# Nanobody design against a DUF4777 domain-containing protein

The target is a DUF4777 domain-containing protein from Enterobacteriaceae.

Target sequence: MYAFNTTAYGTTFTVTVGQNGIVISQGLDAVFGRTIDEFVSHFAKNFDRPIDEVRKELSQLIAELRKVTN

Starting nanobody, numbered sequentially rather than by an antibody scheme: EVQLVESGGGLVQPGGSLRLSCAASGFTFSDPDSGWFRQAPGQEREFVAAIWGDDGSTDYSDSAEGRFTISRDNAKNTVYLQMNSLKPEDTGVYFCARGYDSSSGTFSNVWGQGTQVTVSS

Folding the sequences together gives this model.
Amino acid sequence: MYAFNTTAYGTTFTVTVGQNGIVISQGLDAVFGRTIDEFVSHFAKNFDRPIDEVRKELSQLIAELRKVTN
Amino acid sequence: EVQLVESGGGLVQPGGSLRLSCAASGFTFSDPDSGWFRQAPGQEREFVAAIWGDDGSTDYSDSAEGRFTISRDNAKNTVYLQMNSLKPEDTGVYFCARGYDSSSGTFSNVWGQGTQVTVSS
Repeated sequence: MYAFNTTAYGTTFTVTVGQNGIVISQGLDAVFGRTIDEFVSHFAKNFDRPIDEVRKELSQLIAELRKVTN
Repeated sequence: EVQLVESGGGLVQPGGSLRLSCAASGFTFSDPDSGWFRQAPGQEREFVAAIWGDDGSTDYSDSAEGRFTISRDNAKNTVYLQMNSLKPEDTGVYFCARGYDSSSGTFSNVWGQGTQVTVSS
């Protein structure tokens, strides 16, 4: 189990990476997923924004997840 | 429309066991991803365990591994957390979270009100 903090949209999230999946949480919110793209899609929907813009804004999260998943 | 109710908390001595339940209603898909989180006084809510809806695989925090077991009963639409070998450090409010997938494949989560677990000698 590996956990780290990252920042997006001016808010700090906790990312927990397990053997089988990933949980991203902040306060009372949690998002369950298996892939990085699921989180980009979730954040795009949650913030009502285009997927391309969300991917750019989550670039730090994507980079950190790639370090852990590789 | 979607509701979660946690139960099963209580006061227990160190080394004791409790089984928490999270009953859900109003879900449009079977087997959503589910998890348990806890919050001790003065601390942020922390991940405890997850069970993944598509294959039933599980993940645990380091503090839970080997002591806690997450499971589900699809017929009752209920997720459980069996807690064994409880320690005072496990004291806190335990929250269940379950994913809620819209028809577009996007996830949301639903939380219950929490159930208090107190481990004290």

Every structure and binding effect described here is a computational prediction, not a measurement.

## CDR3 at target Phe32 and CDR2 at target Arg34

The first design carries G99Q in CDR3, and its predicted effect is stronger binding than the starting nanobody's. Binder Gly99 only grazes target Phe32. Gln99 lies against target Phe32 and His42, and hydrogen bonds to the Phe32 backbone and to His42. Nearby, binder Asp101 gains a hydrogen bond to His42 and a salt bridge with target Lys45, which binder Phe107 now touches too. Glutamine probably fits because it fills empty space and brings an amide to polar partners. This design becomes the running best.

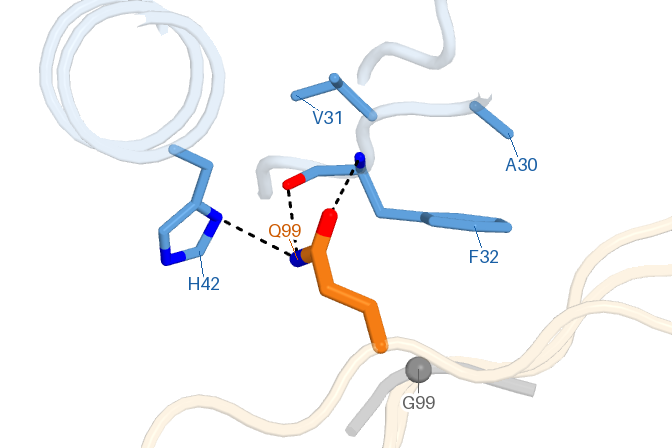
G99Q beside target Ala30, Val31, Phe32 and His42, with the old side chain in gray, the new one in orange and target residues in blue. These views use one predicted model apiece and draw its polar contacts as dashes; some don't hold up in repeat predictions, and the text doesn't count them.

After W52L/D54N/D101S, predicted affinity is greatly reduced. No reliable bound structure emerges, so only the old contacts can be read. Binder Trp52 covers a broad target patch of Asn20, Gly21, Val23 and Phe32 through Arg34, while binder Asp54 and Asp101 pair with target Arg34 and Lys45, respectively. Losing the large ring and both charges is a plausible cause, though their shares cannot be separated.

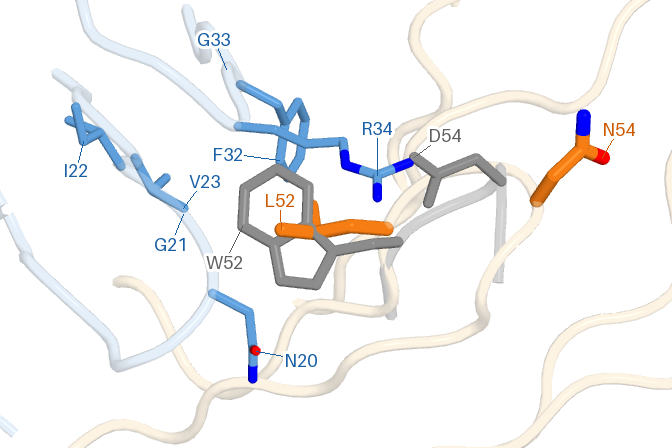
W52L and D54N, with target Asn20 through Val23 and Phe32 through Arg34.

When W52L/Q99T/F107Q is modeled, the complex is strongly destabilized. Binder Leu52 reaches only Phe32 and Arg34 of the target patch that tryptophan covers. Binder Thr99 touches target Phe32 without glutamine's hydrogen bonds, and binder Gln107 keeps target His42 and Lys45 but loses Asn46. Each swap shrinks a side chain, which suggests a less well filled interface under both loops.

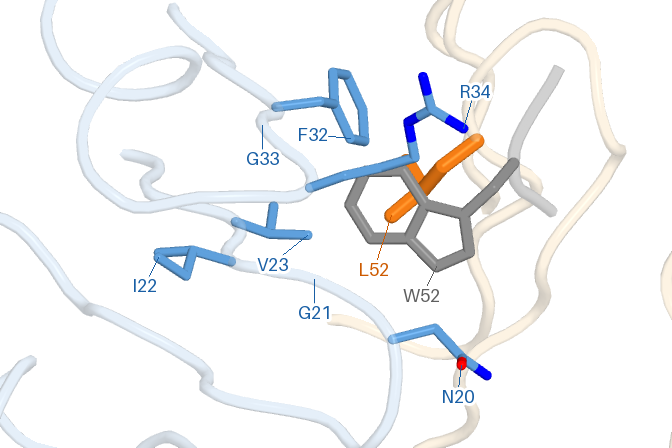
W52L, with target Gly21, Val23, Phe32, Gly33 and Arg34.

Relative to the running best, D59T/F107Y is predicted to weaken the association. Binder Asp59 hydrogen bonds to the backbone of target Gln19 and Asn20, whereas Thr59 merely touches target Gly18. Binder Tyr107 stays on the target helix at His42 and Lys45 but gives up Asn46. Either loss could contribute.

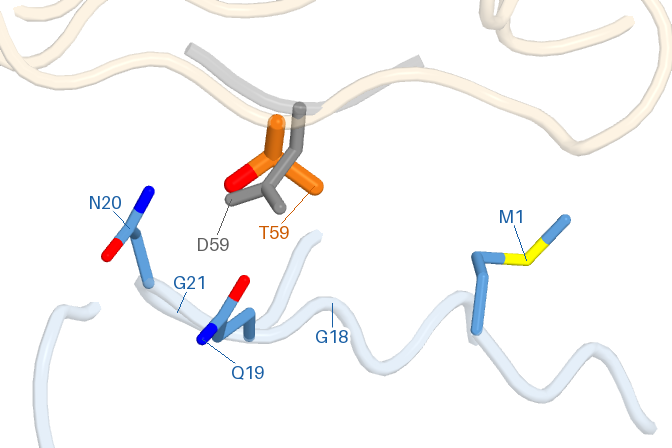
D59T, with target Met1 and Gly18 through Gly21.

The predicted effect of P32A/Q99L is much weaker binding. Binder position 32, in CDR1, has no lasting target contact as proline or alanine. Binder Leu99 rests on target Ala30 and Phe32, but its side chain cannot hydrogen bond, and binder Asp101 also loses its bond to target His42. The missing amide is a reasonable explanation, although removing proline could also change the shape of CDR1.

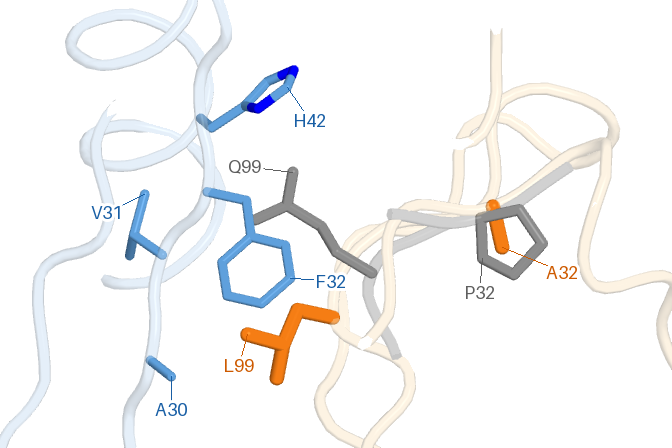
P32A/Q99L, with target Ala30, Val31, Phe32 and His42.

Computed affinity after W52S/D101T/F107Y is sharply reduced. The nanobody finds no dependable placement on the target. Serine is probably too small to replace binder Trp52 across target Gly21, Val23 and Phe32, and threonine lacks the charge that pairs binder Asp101 with target Lys45. The added hydroxyl at binder position 107 cannot be judged separately.

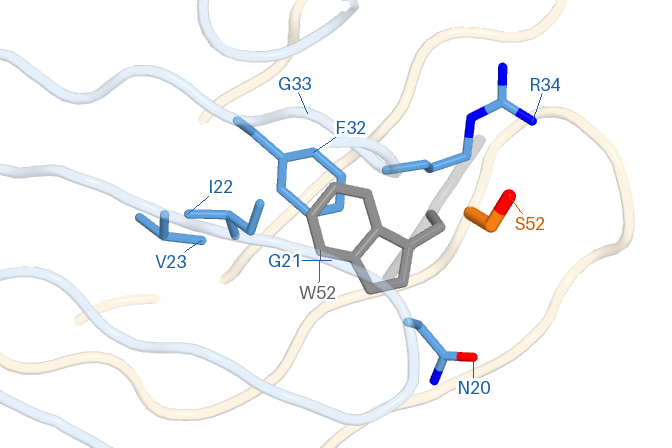
W52S, with target Asn20 through Val23 and Phe32 through Arg34.

## CDR2 along target Thr16 to Asn20

When S57Q is modeled, the stability of the complex is essentially unaffected. Binder Ser57 touches target Asn20 and hydrogen bonds to target Arg34. Gln57 keeps only the Asn20 contact, so that hydrogen bond appears to be worth little. The running best still carries G99Q alone.

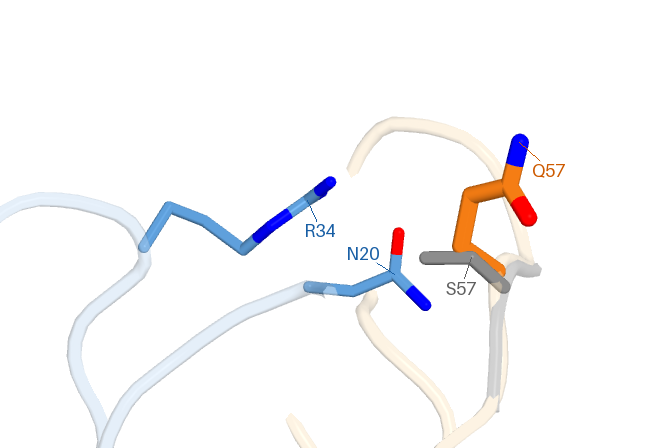
S57Q, with target Asn20 and Arg34.

Against the running best, S34Y/S57T weakens the modeled association. Binder position 34 only brushes target Phe32, as either serine or tyrosine. Binder Thr57 keeps target Asn20 and loses the bond to target Arg34, just as Gln57 does at no evident cost. The contacts therefore do not explain the decline.

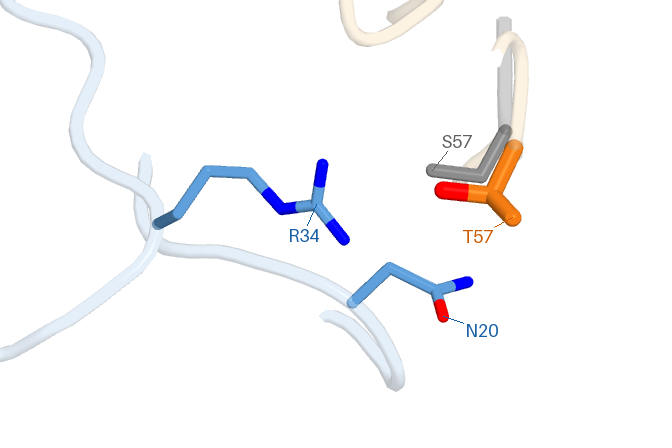
S57T, with target Asn20 and Arg34.

The expected effect of D54E/D59L/N109T is stronger binding. Binder Leu59 trades aspartate's hydrogen bonds to the target Gln19 and Asn20 backbone for packing against target Thr16. Binder Glu54 keeps the salt bridge with target Arg34 and now lies along that residue, although it also nears the like charge of target Glu38. Binder Thr109 preserves asparagine's bond to the target Ala30 backbone.

Elsewhere, binder Ala50 meets target Phe32, binder Asp62 meets target Met1, and binder Gln99 gains a bond to the target Ala30 backbone. A nonpolar side chain may be easier than a carboxylate to bury against the Thr16 strand, but this design isolates none of its swaps. All three join G99Q in the running best.

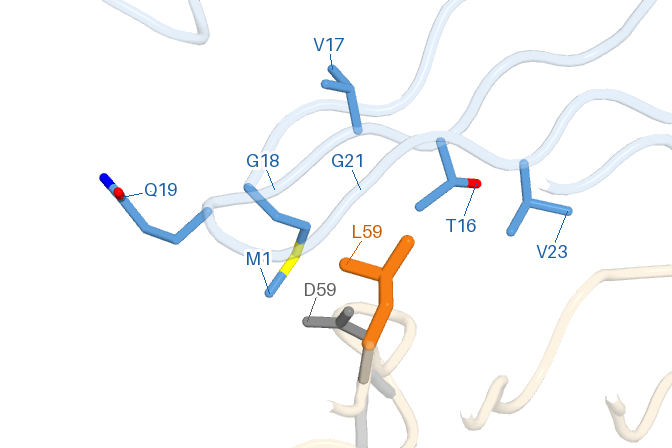
D59L, with target Met1, Thr16 through Gln19, Gly21 and Val23.

Predicted affinity after L59D/Q99L is much lower. Binder Asp59 leaves target Thr16 and recovers its bonds to the Gln19 and Asn20 backbone. Binder Leu99 contacts target Phe32 and His42 but forfeits glutamine's bonds to the Ala30 and Phe32 backbone. As with the earlier leucine, packing alone seems insufficient at position 99, though the swap at 59 may share the cost.

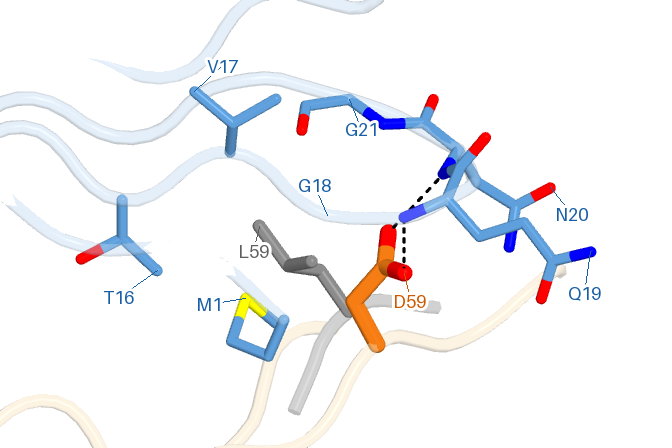
L59D, with target Met1 and Thr16 through Gly21.

## The loops around target Arg34 and the helix

When D33I/D55R/D101T is modeled, the complex is strongly destabilized, and no trustworthy bound arrangement is found. In the running best, binder Asp33 sits on target Phe32 near target Glu38, and binder Asp55 and Asp101 form salt bridges with target Arg34 and Lys45. Isoleucine would remove the repulsion from Glu38, but the other swaps remove those salt bridges and put a positive charge beside Arg34, which may outweigh any relief.

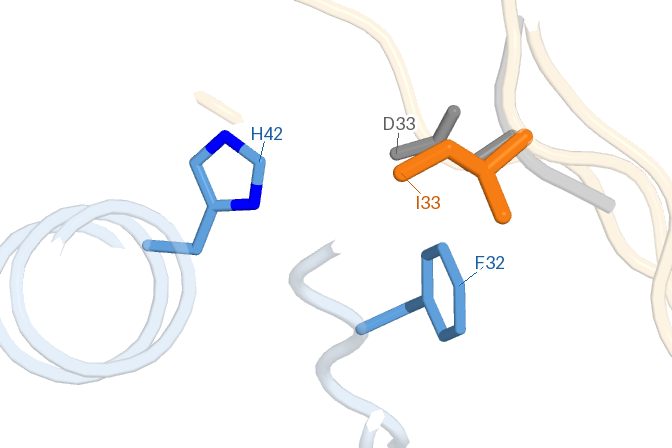
D33I, with target Phe32 and His42.

Compared with the running best, S102I is predicted to weaken the association. Neither serine nor isoleucine at this CDR3 position holds a contact with the target. Even so, binder Phe37 loses touch with target Phe32, and binder Gln99 with target Val31. The effect may be indirect, perhaps through the shape of the loop.

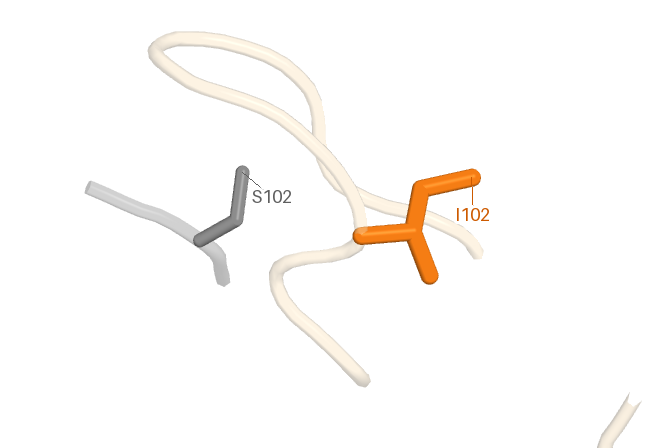
S102I, with the old binder laid onto the new pose and no target residue close enough to draw.

Q99I/F107H is expected to make binding weaker. Binder Ile99 retains contact with target Phe32, but loses Val31 and the hydrogen bonds to the target backbone. Binder His107 touches target His42 and Lys45 without reaching Asn46, as is also true of glutamine and tyrosine there. Both swaps remove interactions, and either may be responsible.

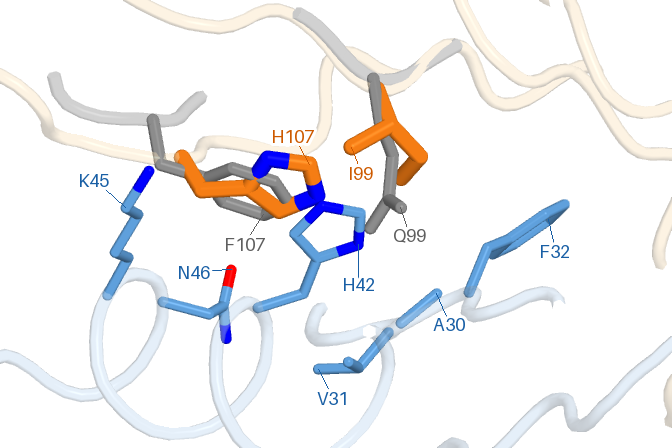
Q99I/F107H, with target Ala30 through Phe32, His42, Lys45 and Asn46.

After S34T/S57A, predicted affinity is improved. Binder Thr34, like serine, only skims target Phe32. Binder Ala57 keeps the contact with target Asn20 and adds one with target Arg34, while binder Glu54 stops packing on that arginine. Binder Gln99 exchanges its bond to the target Ala30 backbone for one to target His42. A small methyl group may suit the space by Asn20 and Arg34, but Thr34 could also help indirectly. Both swaps enter the running best.

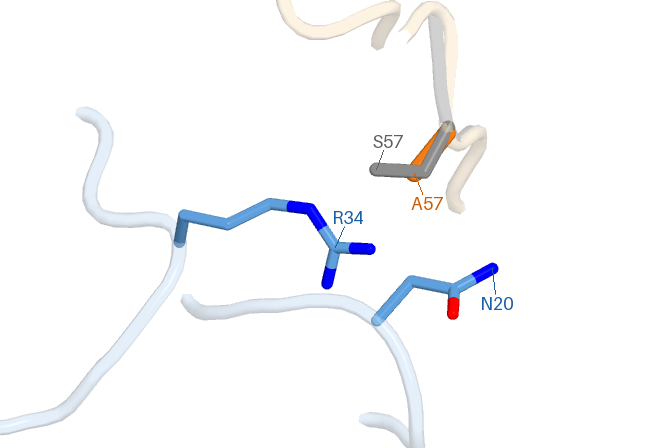
S57A, with target Asn20 and Arg34.

## Binder position 59 and the target Thr16 strand

When L59R is modeled, the complex is severely destabilized. Binder Leu59 rests on target Thr16, whereas the arginine design yields no credible bound structure. A long, positively charged side chain is presumably hard to accommodate against this uncharged stretch of strand.

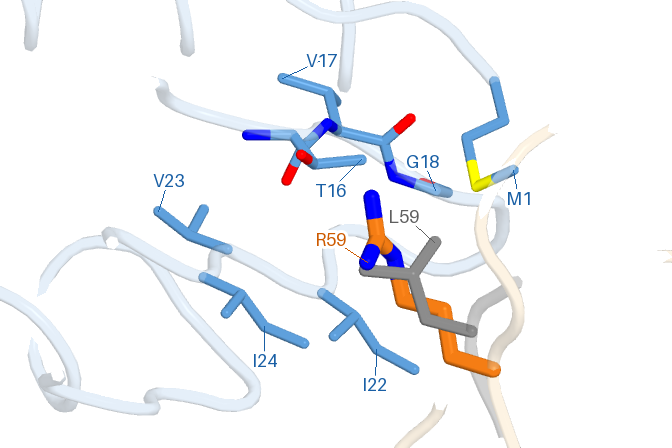
L59R, with target Met1, Thr16 through Gly18 and Ile22 through Ile24.

Relative to the running best, L59S greatly weakens the predicted association. Binder Ser59 loses target Thr16 and makes only glancing contact with target Gly18, Asn20 and Gly21. Binder Ala50 and Ala57 also come away from target Phe32 and Arg34, respectively. Serine seems to supply neither leucine's packing nor aspartate's bonds to the backbone.

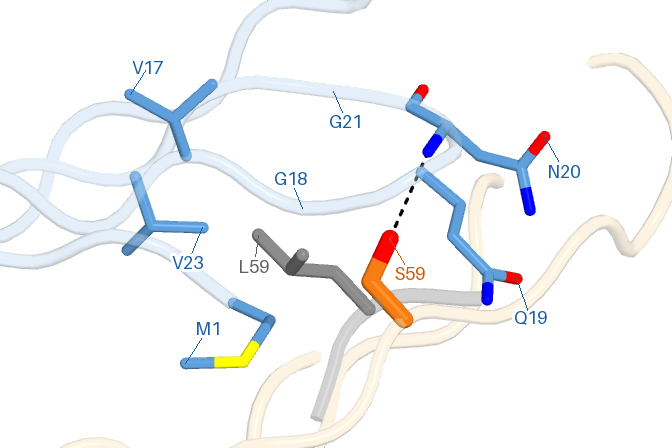
L59S, with target Met1, Val17 through Gly21 and Val23.

The predicted effect of G35V/L59N/T109R is far weaker binding. Binder Val35 presses on target Phe32, which glycine hardly reaches. Binder Arg109 keeps the bond to the target Ala30 backbone and adds a salt bridge with target Asp29 and a hydrogen bond to target Asn46. Binder Asn59 trades target Thr16 for a bond to the target Gly21 backbone.

Meanwhile, binder Asp33 and Ala50 lose target Phe32, and binder Ala57 loses target Arg34. The added bulk may disturb existing packing, or the loss of leucine may dominate. In either case, new polar contacts do not guarantee a better prediction.

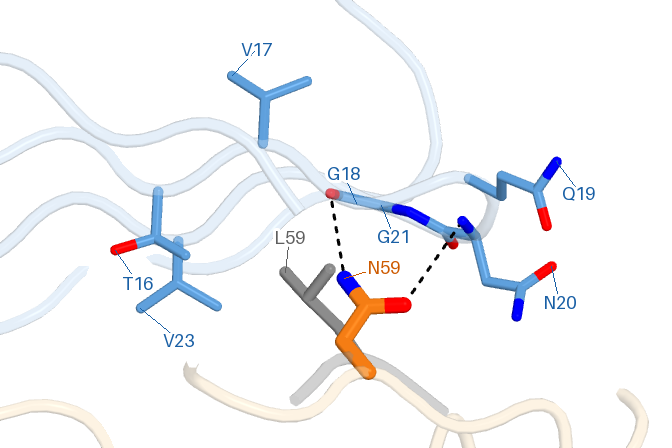
L59N, with target Thr16 through Gly21 and Val23.

Computed affinity after L59D alone is reduced. Binder Asp59 hydrogen bonds to the backbone of target Gln19, Asn20 and Gly21, but the Thr16 contact goes, as does the packing of binder Ala50 and Ala57 on target Phe32 and Arg34. This isolates a preference for leucine over the starting residue. The backbone bonds may offer partial compensation, which would explain why aspartate costs less than serine.

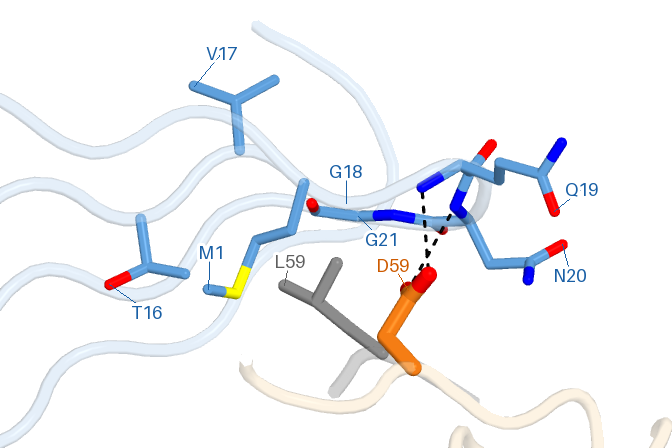
L59D, with target Met1 and the stretch from Thr16 to Gly21.

## The whole interface

The best design overall carries S34T/D54E/S57A/D59L/G99Q/N109T. It is predicted to bind far better than the starting nanobody, and its interface is modeled with confidence.

Final sequence: EVQLVESGGGLVQPGGSLRLSCAASGFTFSDPDTGWFRQAPGQEREFVAAIWGEDGATLYSDSAEGRFTISRDNAKNTVYLQMNSLKPEDTGVYFCARQYDSSSGTFSTVWGQGTQVTVSS

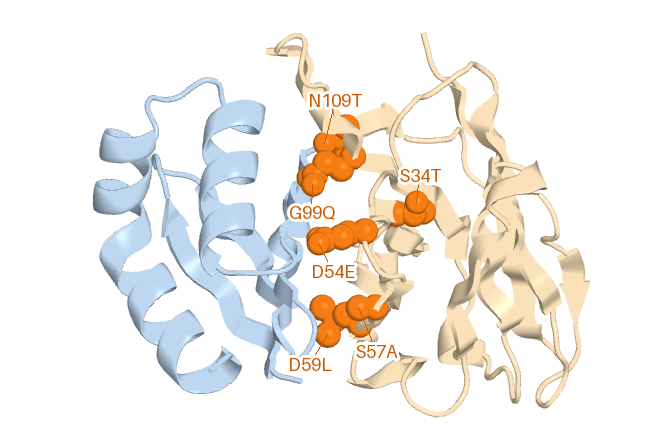
The whole final complex, with the target in pale blue, the binder in pale orange and side chains that differ from the start as orange spheres.

The predictions favor a binder that surrounds target Phe32 and hydrogen bonds to the nearby backbone. The clearest evidence is for binder Gln99, which combines packing with an amide that reaches the target Phe32 backbone and His42, and for nonpolar binder Leu59 against target Thr16. Binder Phe37, Phe47, Ala50 and Trp111 supply further packing, and Thr58, Thr109 and Trp111 bond to the target at Asn20, Ala30 and Leu28, respectively.

On the weaker evidence of combined swaps, the predictions also favor a large aromatic at binder position 52, phenylalanine at 107 against the target helix, and small alanine at 57. They likewise favor acidic side chains at binder positions 55 and 101, opposite target Arg34 and Lys45.

They disfavor designs that shrink binder Trp52, remove the amide at 99, strip the acids facing the target's basic residues, or put a polar or charged side chain in place of Leu59. Positions outside the contact surface also need care, since isoleucine at 102 lowers predicted affinity without holding any contact with the target.